The starting design is a 90-residue minibinder that lays two helices against a hemerythrin-like domain-containing protein from unclassified Betaproteobacteria. All structures and binding outcomes here are a model's predictions about the interface, not measurements.

Target: MPKTKPTTPSAIELLKQDHDYLKQAYRRFEKMDRQDRPALRALVGDVCRVLETHVKLEEELFYPAVRKVLGDEDLMHEAEIAHDFAKILVGRLKRMKVTDSAYVATFTVLCEYVMQHIKDEESEIFDKAKRRKLDLQALGRKLIARKIDLEEAK

Starting binder: SALEKKFKKNFKELYAIKEQIRRIRKQRAALKAKEAAEEEEEDDDDDDGDGGSSIRAELRALKKEFVELMAKKMELLMELIPVAAEIDAQ

Computed backbone of the complex, before any changes:
């Protein structure tokens, strides 16, 4: 009998859930009172945490699997360098105080950059990966297991 | 404001650099395919190999340009932070 439905999301569905969270977090940031420093710090902290875990899952598990089936090393190199930019900005935010004059600006640059990266990744990497022989359900299970490990080590 | 327009214009420049990087990636893919086709033709001895050497030279030149554009992208991104901070200080 064929399986009626998976119990977990595919790798792409799981990663898109993070993308949706990040898009919604940026919308909340655009509408929030930026003088509410506790709320601002909480939002920025959550976004940085989600990004760090998301990037780690992609680089450890998703990108190596996709690299094997796409055969486009320049595309994968470009994606990894885009992550390096995001890591630099996350690192800056983690060392800053919410009262630093550049805090909001640094977060804004991070969010704008992440929104563009998400658009590129979904249109160029995710779409191509769906057309290839890659077991996205099995990869999704690996991503979930690793995500749990990363969140418990925090 | 004028600073916010400058900030968004700089992000448009980042997108333009990304489009240049994408174009180079496509050019490199085409050259790699051409190199593969010429390697299948290497049993032909009427060429001294300058064509293959020229393609590899082009590939190296394009890779250098790719790396340089990535560095420019990084520099431009880092330059946006002071502009954004000036907006926040208003």
């Amino acid at each position: 009998m064929p399986k009626t439905k998976p119990t977990t999301p595919s790798a792409i569905e799981l990663l898109k859930q993070d993308h949706d969270y990040l898009k919604q977090a940026y919308r909340r940031f655009e509408k929030m009172d930026r003088q509410d420093r506790p709320a601002l710090r909480a939002l920025v902290g959550d976004v940085c945490r989600v990004l760090e875990t998301h990037v780690k899952l992609e680089e450890e598990l998703f990108y190596p699997a996709v690299r094997k089936v796409l055969g486009d090393e320049d595309l994968m190199h470009e994606a990894e360098i885009a992550h390096d930019f995001a890591k630099i900005l996350v690192g800056r935010l983690k060392r800053m105080k919410v009262t630093d004059s550049a805090y909001v600006a640094t977060f804004t640059v991070l969010c704008e950059y992440v929104m563009q990266h998400i658009k590129d990744e979904e249109s160029e990497i995710f779409d191509k990966a769906k057309r290839r022989k890659l077991d996205l359900q099995a990869l999704g299970r690996k991503l979930i297991a690793r995500k749990i490990d990363l969140e418990e080590a925090k | 404001s004028a600073l916010e327009k400058k900030f968004k214009k700089n992000f448009k420049e980042l997108y333009a650099i990304k489009e240049q990087i994408r174009r180079i990636r496509k050019q490199r893919a085409a050259l790699k395919a051409k190199e593969a086709a010429e390697e299948e033709e290497e049993d032909d001895d009427d060429d001294d190999g300058d064509g293959g050497s020229s393609i590899r030279a082009e590939l190296r030149a394009l890779k250098k340009e790719f790396v340089e554009l990535m560095a420019k992208k990084m520099e431009l991104l880092m330059e946006l932070i002071p502009v954004a901070a000036e907006i926040d200080a208003q």

Binder helix 1 presents basic side chains to an acidic surface: Lys18 pairs with target Asp120, Arg22 with target Glu124, Arg25 with target Asp72, Glu78 and Glu124, and Arg28 with target Asp74. Earlier in that helix, Phe7 and Phe11 rest on target Thr108, Val109 and Glu112. Helix 2 offers a nonpolar face. Its Phe66, Met70, Met74, Leu77 and Met78 cover target His77, Ile81, Phe85, Ile88 and Tyr113, while its Ile81, Ala84 and Ala85 meet target Arg92, Ala105 and Ala102. All mutations are in the binder.

## Step 1: Position 22

Arg22Lys leaves predicted binding about the same. Lysine keeps the salt bridge from helix 1 to target Glu124, suggesting that either positive side chain serves here. The starting sequence remains the working design.

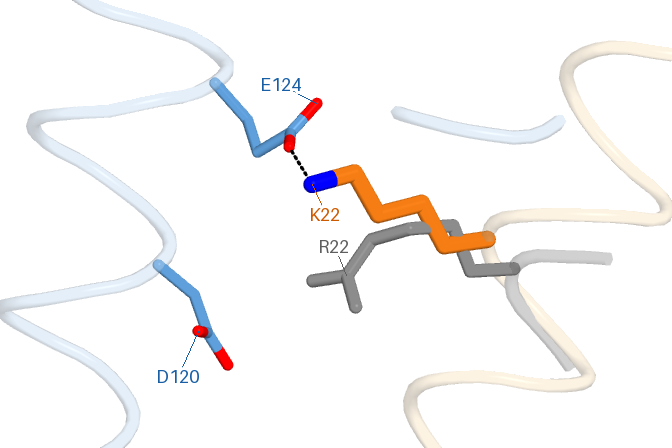
Arg22Lys near target Asp120 and Glu124, with the old side chain gray, the new one orange and target residues blue. The close-ups each come from a single predicted structure, whose polar contacts are dashed; the discussion ignores those that don't recur across predictions.

## Step 2: Positions 22, 63, 66 and 78

With Arg22His + Lys63Ile + Phe66Asp + Met78Ser, computed binding goes down, and the set is dropped. The variant cannot be placed reliably, so its contacts are unknown. Histidine, mostly neutral, is a doubtful partner for target Glu124, and small polar residues replace the helix 2 side chains that covered target His77 and Ile88. Any of these could contribute.

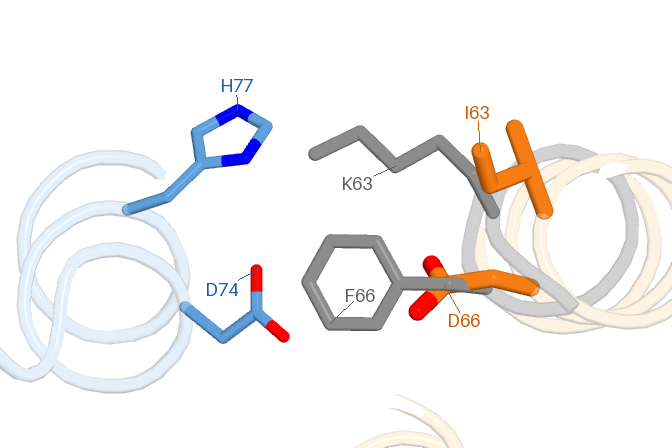
Lys63Ile and Phe66Asp, laid onto the earlier pose, near target Asp74 and His77.

## Step 3: Positions 11, 25 and 88

Phe11Trp + Arg25Lys + Asp88Val is expected to reduce affinity and is not kept. No dependable pose emerges. Lysine retains the charge of binder Arg25 but may not span several target carboxylates as the broad guanidinium group does. The larger ring beside target Glu112, or the valine near target Val104, could also matter.

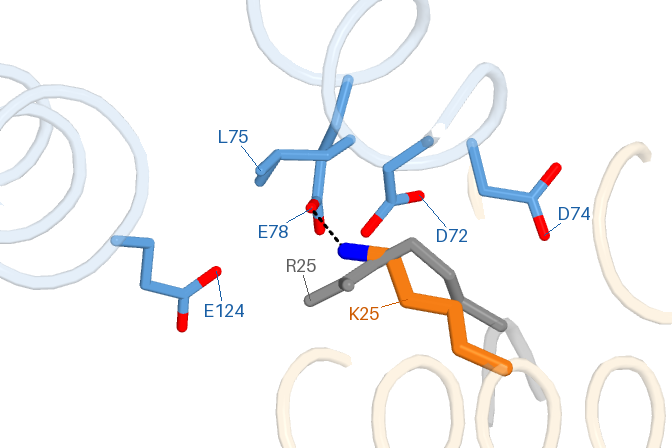
Arg25Lys among target Asp72, Asp74, Leu75, Glu78 and Glu124.

## Step 4: Positions 25, 32 and 77

Predicted binding is weaker for Arg25Met + Lys32Glu + Leu77Val, which is set aside. Its placement is uncertain, but two costs are plausible. Helix 1 loses positive charge and gains a carboxylate near target Asp74, while valine shortens the helix 2 side chain that reached target Phe85 and Tyr113.

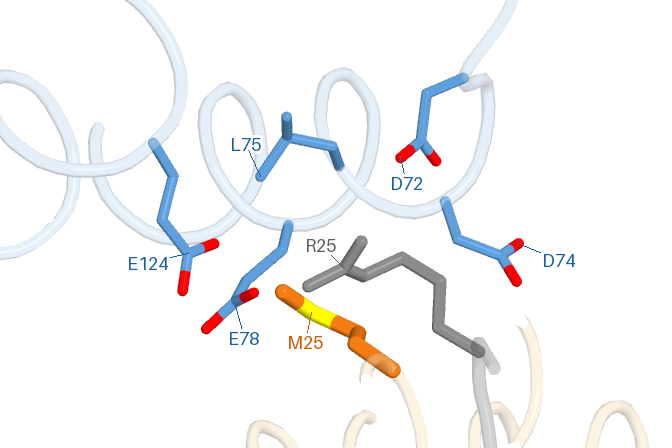
Arg25Met with target Asp72, Asp74, Leu75, Glu78 and Glu124.

## Step 5: Positions 28, 80 and 81

Arg28Lys + Leu80Met + Ile81Tyr lowers computed binding, so the working design stands. Previously, binder Arg28 paired with target Asp74, Leu80 grazed target Val109, and Ile81 leaned on target Arg92. Tyrosine may be too bulky there, but without a trustworthy pose the cause remains open.

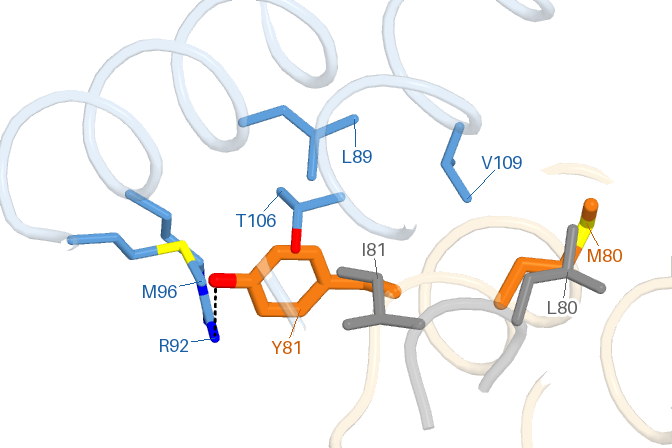
Ile81Tyr and Leu80Met near target Leu89, Arg92, Met96, Thr106 and Val109.

## Step 6: Position 25

Arg25Gln alone weakens predicted binding and is discarded. The model finds no reliable arrangement for the complex. Glutamine can form hydrogen bonds, but it is shorter and neutral, and cannot replace the salt bridges to target Asp72, Glu78 and Glu124. Together with steps 3 and 4, this suggests that the site prefers arginine's charge and perhaps its shape.

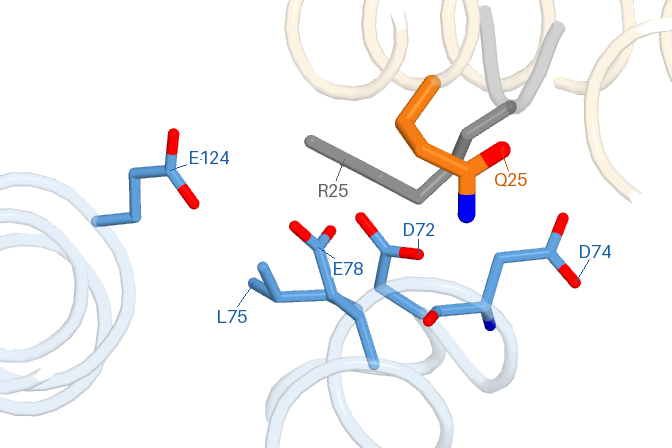
Arg25Gln facing target Asp72, Asp74, Leu75, Glu78 and Glu124.

## Step 7: Position 81

Ile81Arg is expected to reduce affinity, and the isoleucine stays. The new contacts are unresolved, but a compact nonpolar residue against target Arg92 becomes long and like-charged. Repulsion is plausible, as is a poor steric fit, which could also apply to the tyrosine of step 5.

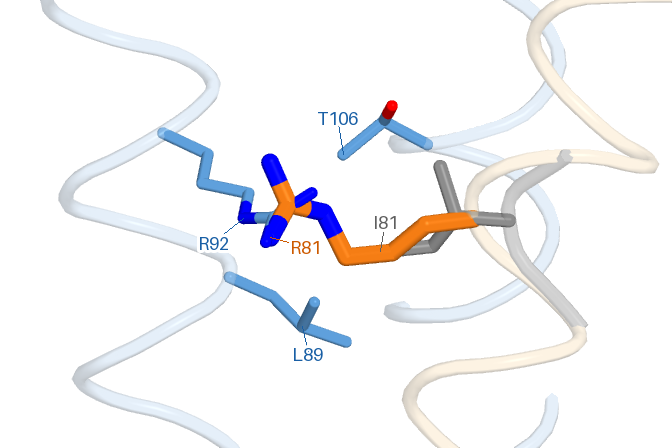
Ile81Arg, laid onto the earlier pose, beside target Leu89, Arg92 and Thr106.

## Step 8: Positions 22 and 29

With Arg22Lys + Ala29Phe, computed binding goes up, and both mutations enter the working design. Binder Lys22 still pairs with target Glu124. Where alanine had no lasting contact, Phe29 now lies against target loop residues Gly71 and Asp72. Since Arg22Lys alone changed little, this added packing probably accounts for the gain.

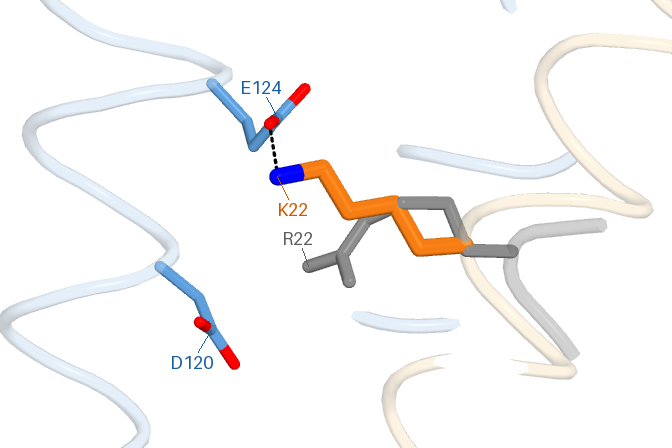
Arg22Lys beside target Asp120 and Glu124.

## Step 9: Position 84

Ala84Lys is expected to enhance affinity and is carried forward. Near the end of helix 2, lysine keeps the contact with target Ala105, and its long aliphatic stem may offer more packing surface. Elsewhere, binder Lys63 gains a hydrogen bond to target His77, and binder Met78 and Ile81 reach target Leu89 and Thr106, suggesting a better seated helix.

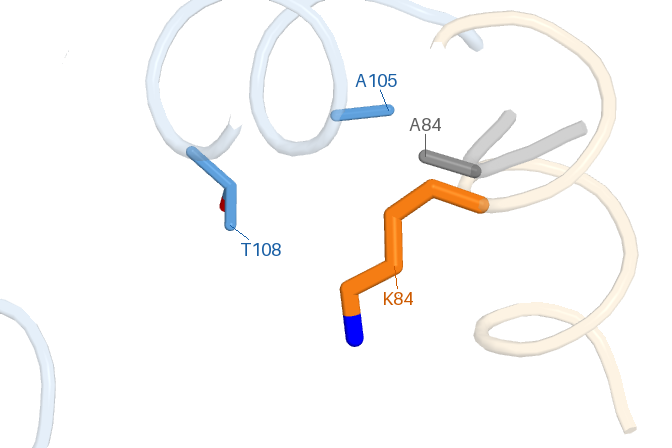
Ala84Lys beside target Ala105 and Thr108.

## Step 10: Positions 18, 66 and 73

For Lys18Ile + Phe66Met + Lys73Glu, predicted binding is much stronger, and this becomes the working design. Binder Lys73 only brushed target Tyr113, whereas Glu73 hydrogen-bonds to it and rests on target Phe85. Binder Ile18 gives up the salt bridge to target Asp120, and Met66 maintains contact with target Asp74.

On helix 1, Phe11 and Tyr15 gain packing against target Glu112 and Gln116. Binder Lys22 loses target Glu124 but pairs with target Asp120, which binder Glu19 also approaches despite their like charges. The new hydrogen bond is an attractive explanation, although no mutation is isolated.

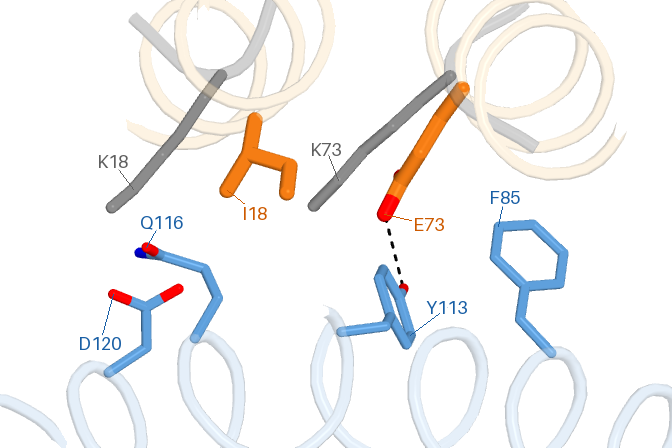
Lys18Ile and Lys73Glu with target Phe85, Tyr113, Gln116 and Asp120.

## Step 11: Positions 18, 22, 25 and 85

Ile18Leu + Lys22Leu + Arg25Thr + Ala85Leu sends computed binding sharply down and is rejected. No pose is well defined. Binder Ile18 and Ala85 made only marginal contacts, so the likelier cause is the removal of Lys22 and Arg25, which paired with target Asp120, Glu78 and Glu124. Crowding by the new Leu85 is also possible.

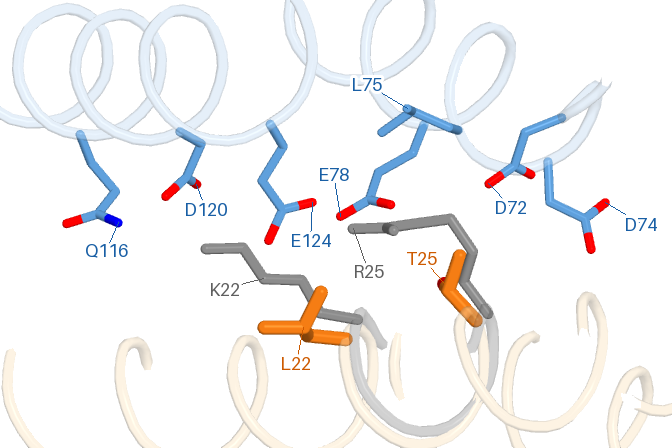
Arg25Thr and Lys22Leu, laid onto the earlier pose, near target Asp74, Glu78, Asp120 and Glu124.

## Step 12: Positions 22, 28 and 81

Lys22Tyr + Arg28Glu + Ile81Glu is expected to reduce affinity greatly and is not adopted. With the pose uncertain, only the former contacts offer clues. The set removes the charge paired with target Asp120, reverses the one facing target Asp74, and puts a carboxylate where isoleucine nestled against target Thr106 and Val109.

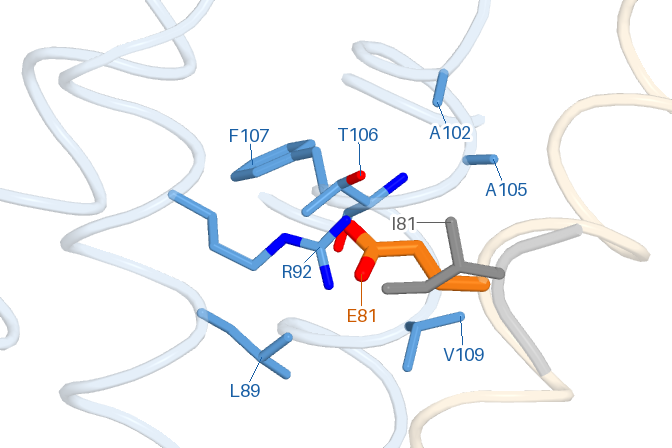
Ile81Glu, laid onto the earlier pose, near target Leu89, Arg92, Thr106 and Val109.

## Step 13: Positions 15 and 29

After Tyr15Thr + Phe29Arg, computed binding is essentially level, and the working design is unchanged. Threonine still contacts target Gln116. Binder Arg29 exchanges packing on target Asp72 for a salt bridge to it, but comes close to the like-charged target Arg132, and binder Lys26 loses its bridge to target Glu124. These effects may cancel.

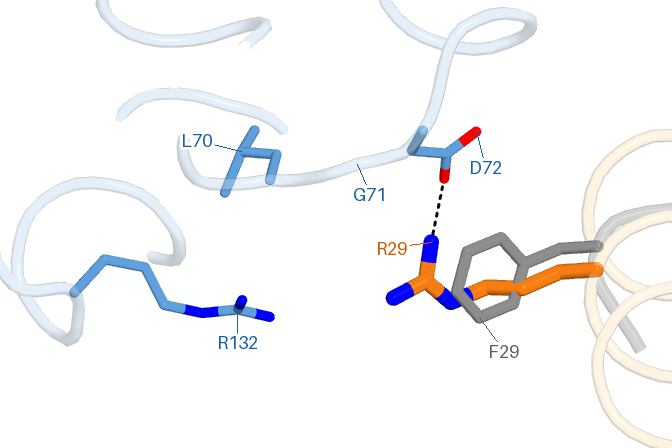
Phe29Arg near target Leu70, Gly71, Asp72 and Arg132.

## Step 14: Positions 77 and 80

Leu77Phe + Leu80His makes predicted binding far weaker, so both leucines stay. Binder Phe77 keeps target Val109 and Tyr113 but trades target Leu89 for Phe85, while binder His80 scarcely reaches target Val109. Binder Met74 and Met78 also lose contacts with target Ile88, Leu89 and Arg92. The rigid rings may prevent helix 2 from settling closely.

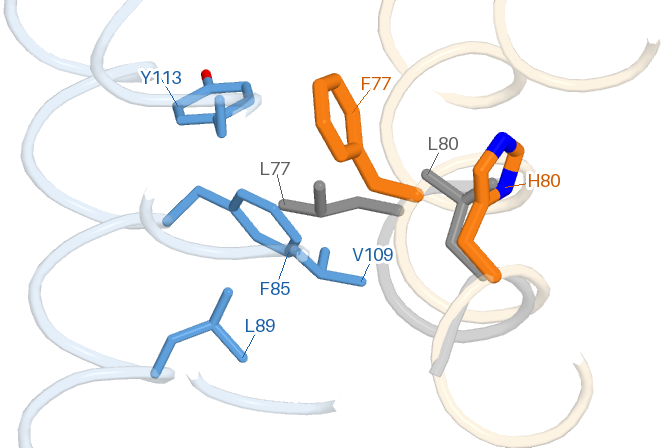
Leu77Phe and Leu80His with target Phe85, Leu89, Val109 and Tyr113.

## Step 15: Positions 26 and 84

With Lys26His + Lys84Ala, computed binding falls, and neither mutation is kept. Histidine loses the salt bridge to target Glu124. Alanine retains target Ala105 but no longer reaches target Thr108. Removing a like charge near target Arg34, and adding contact between binder Asp88 and target Val104, apparently do not compensate. This agrees with step 9.

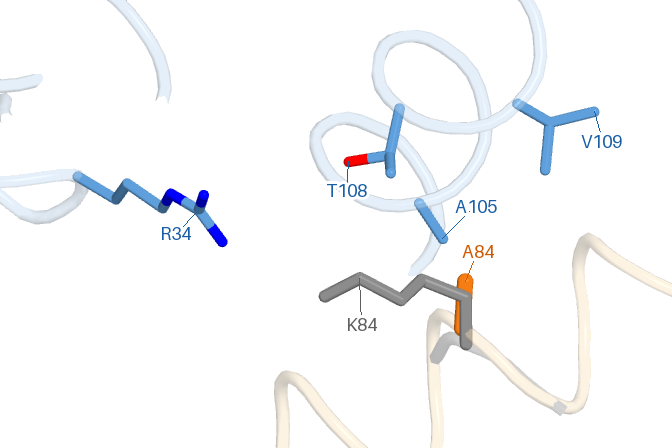
Lys84Ala near target Arg34, Ala105, Thr108 and Val109.

## Step 16: Positions 7, 43, 74 and 84

Phe7Tyr + Asp43Gly + Met74Leu + Lys84Ala is expected to reduce affinity substantially and is dropped. Binder Tyr7 loses the packing on target Val109, and Ala84 again loses target Thr108. Binder Leu74 preserves contact with target Phe85 and Ile88, while loop position 43 has no steady partner. Helix 1 contacts also rearrange, gaining salt bridges but losing some packing. Positions 7 and 84 are plausible causes, though the effects cannot be separated.

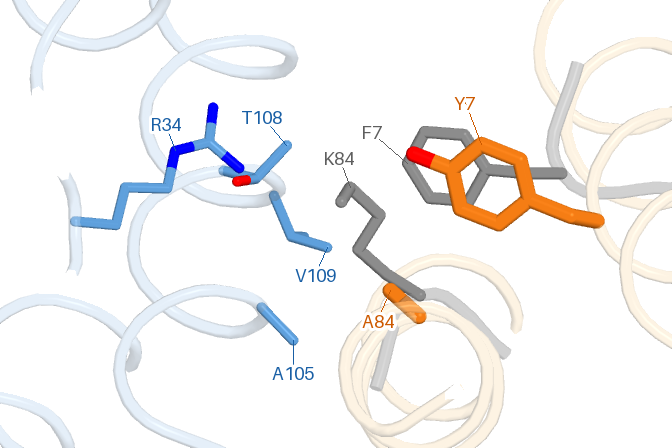
Lys84Ala and Phe7Tyr with target Arg34, Ala105, Thr108 and Val109.

## Step 17: Positions 29 and 73

For Phe29Ala + Glu73Asp, predicted binding is much weaker, and the working design stands. Alanine gives up target Asp72, and binder Lys26 loses its bridge to target Glu124. Aspartate still touches target Phe85 but, one methylene shorter, lacks the hydrogen bond to target Tyr113. Reach may therefore matter at both mutated positions.

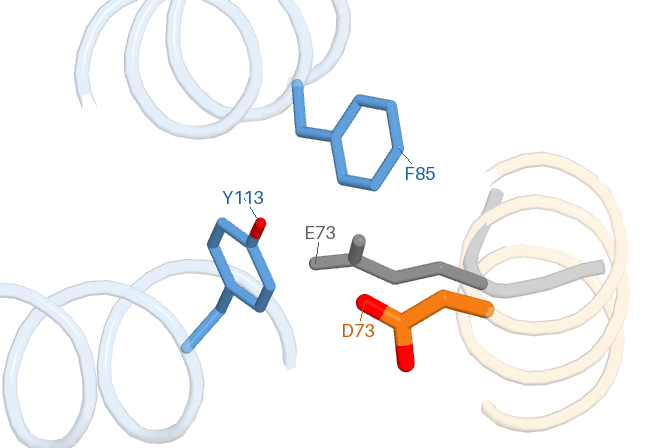
Glu73Asp beside target Phe85 and Tyr113.

## Step 18: Positions 11, 15, 70 and 74

Phe11Leu + Tyr15His + Met70Trp + Met74Leu raises computed binding and is adopted. Binder Met70 rested on target Ile81, and the broad indole of Trp70 also covers target His77 and Glu78. Binder His15 and Leu74 keep their predecessors' contacts, while Leu11 only skims target Glu112. Tryptophan is the likeliest contributor, though it is not tested alone.

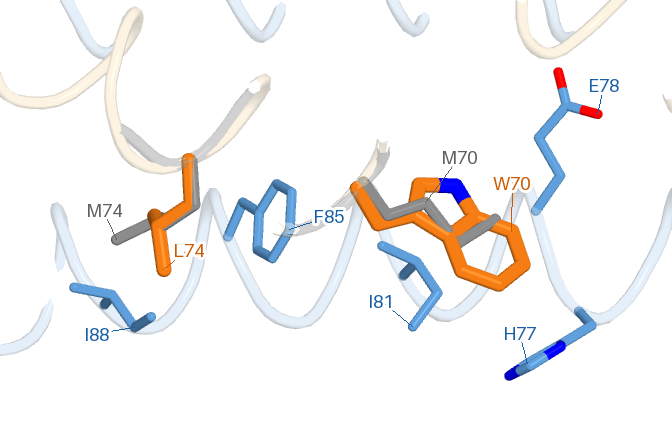
Met70Trp and Met74Leu against target His77, Glu78, Ile81, Phe85 and Ile88.

## The resulting design

The best design is that of step 18, with far stronger predicted binding than the start and a confidently modelled interface. It carries Phe11Leu + Tyr15His + Lys18Ile + Arg22Lys + Ala29Phe + Phe66Met + Met70Trp + Lys73Glu + Met74Leu + Ala84Lys.

Final binder: SALEKKFKKNLKELHAIIEQIKRIRKQRFALKAKEAAEEEEEDDDDDDGDGGSSIRAELRALKKEMVELWAKELELLMELIPVKAEIDAQ

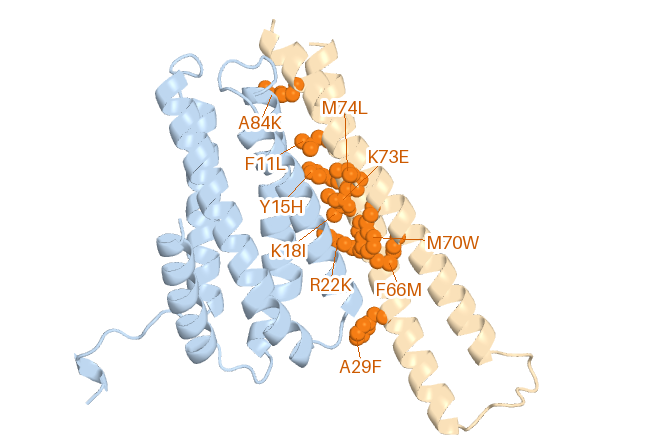
The final complex, with the target pale blue, the binder pale orange and side chains that differ from the start as orange spheres.

The predictions favor positive charge on helix 1, facing target Asp74, Glu78, Asp120 and Glu124. Binder Arg25 has the clearest support, flanked by basic residues at 22 and 28. Position 29 appears to need enough length to reach target Asp72, as phenylalanine and arginine both do.

On helix 2, they favor aliphatic Leu77, Leu80 and Ile81 around target Val109, and Lys84 against target Ala105 and Thr108. Glutamate at 73, reaching target Tyr113, and tryptophan at 70 are supported only in combination with other mutations. The predictions argue against neutralizing or reversing the basic patch, shortening binder residues 29 and 73 together, placing rings at both 77 and 80, or putting a charge at 81.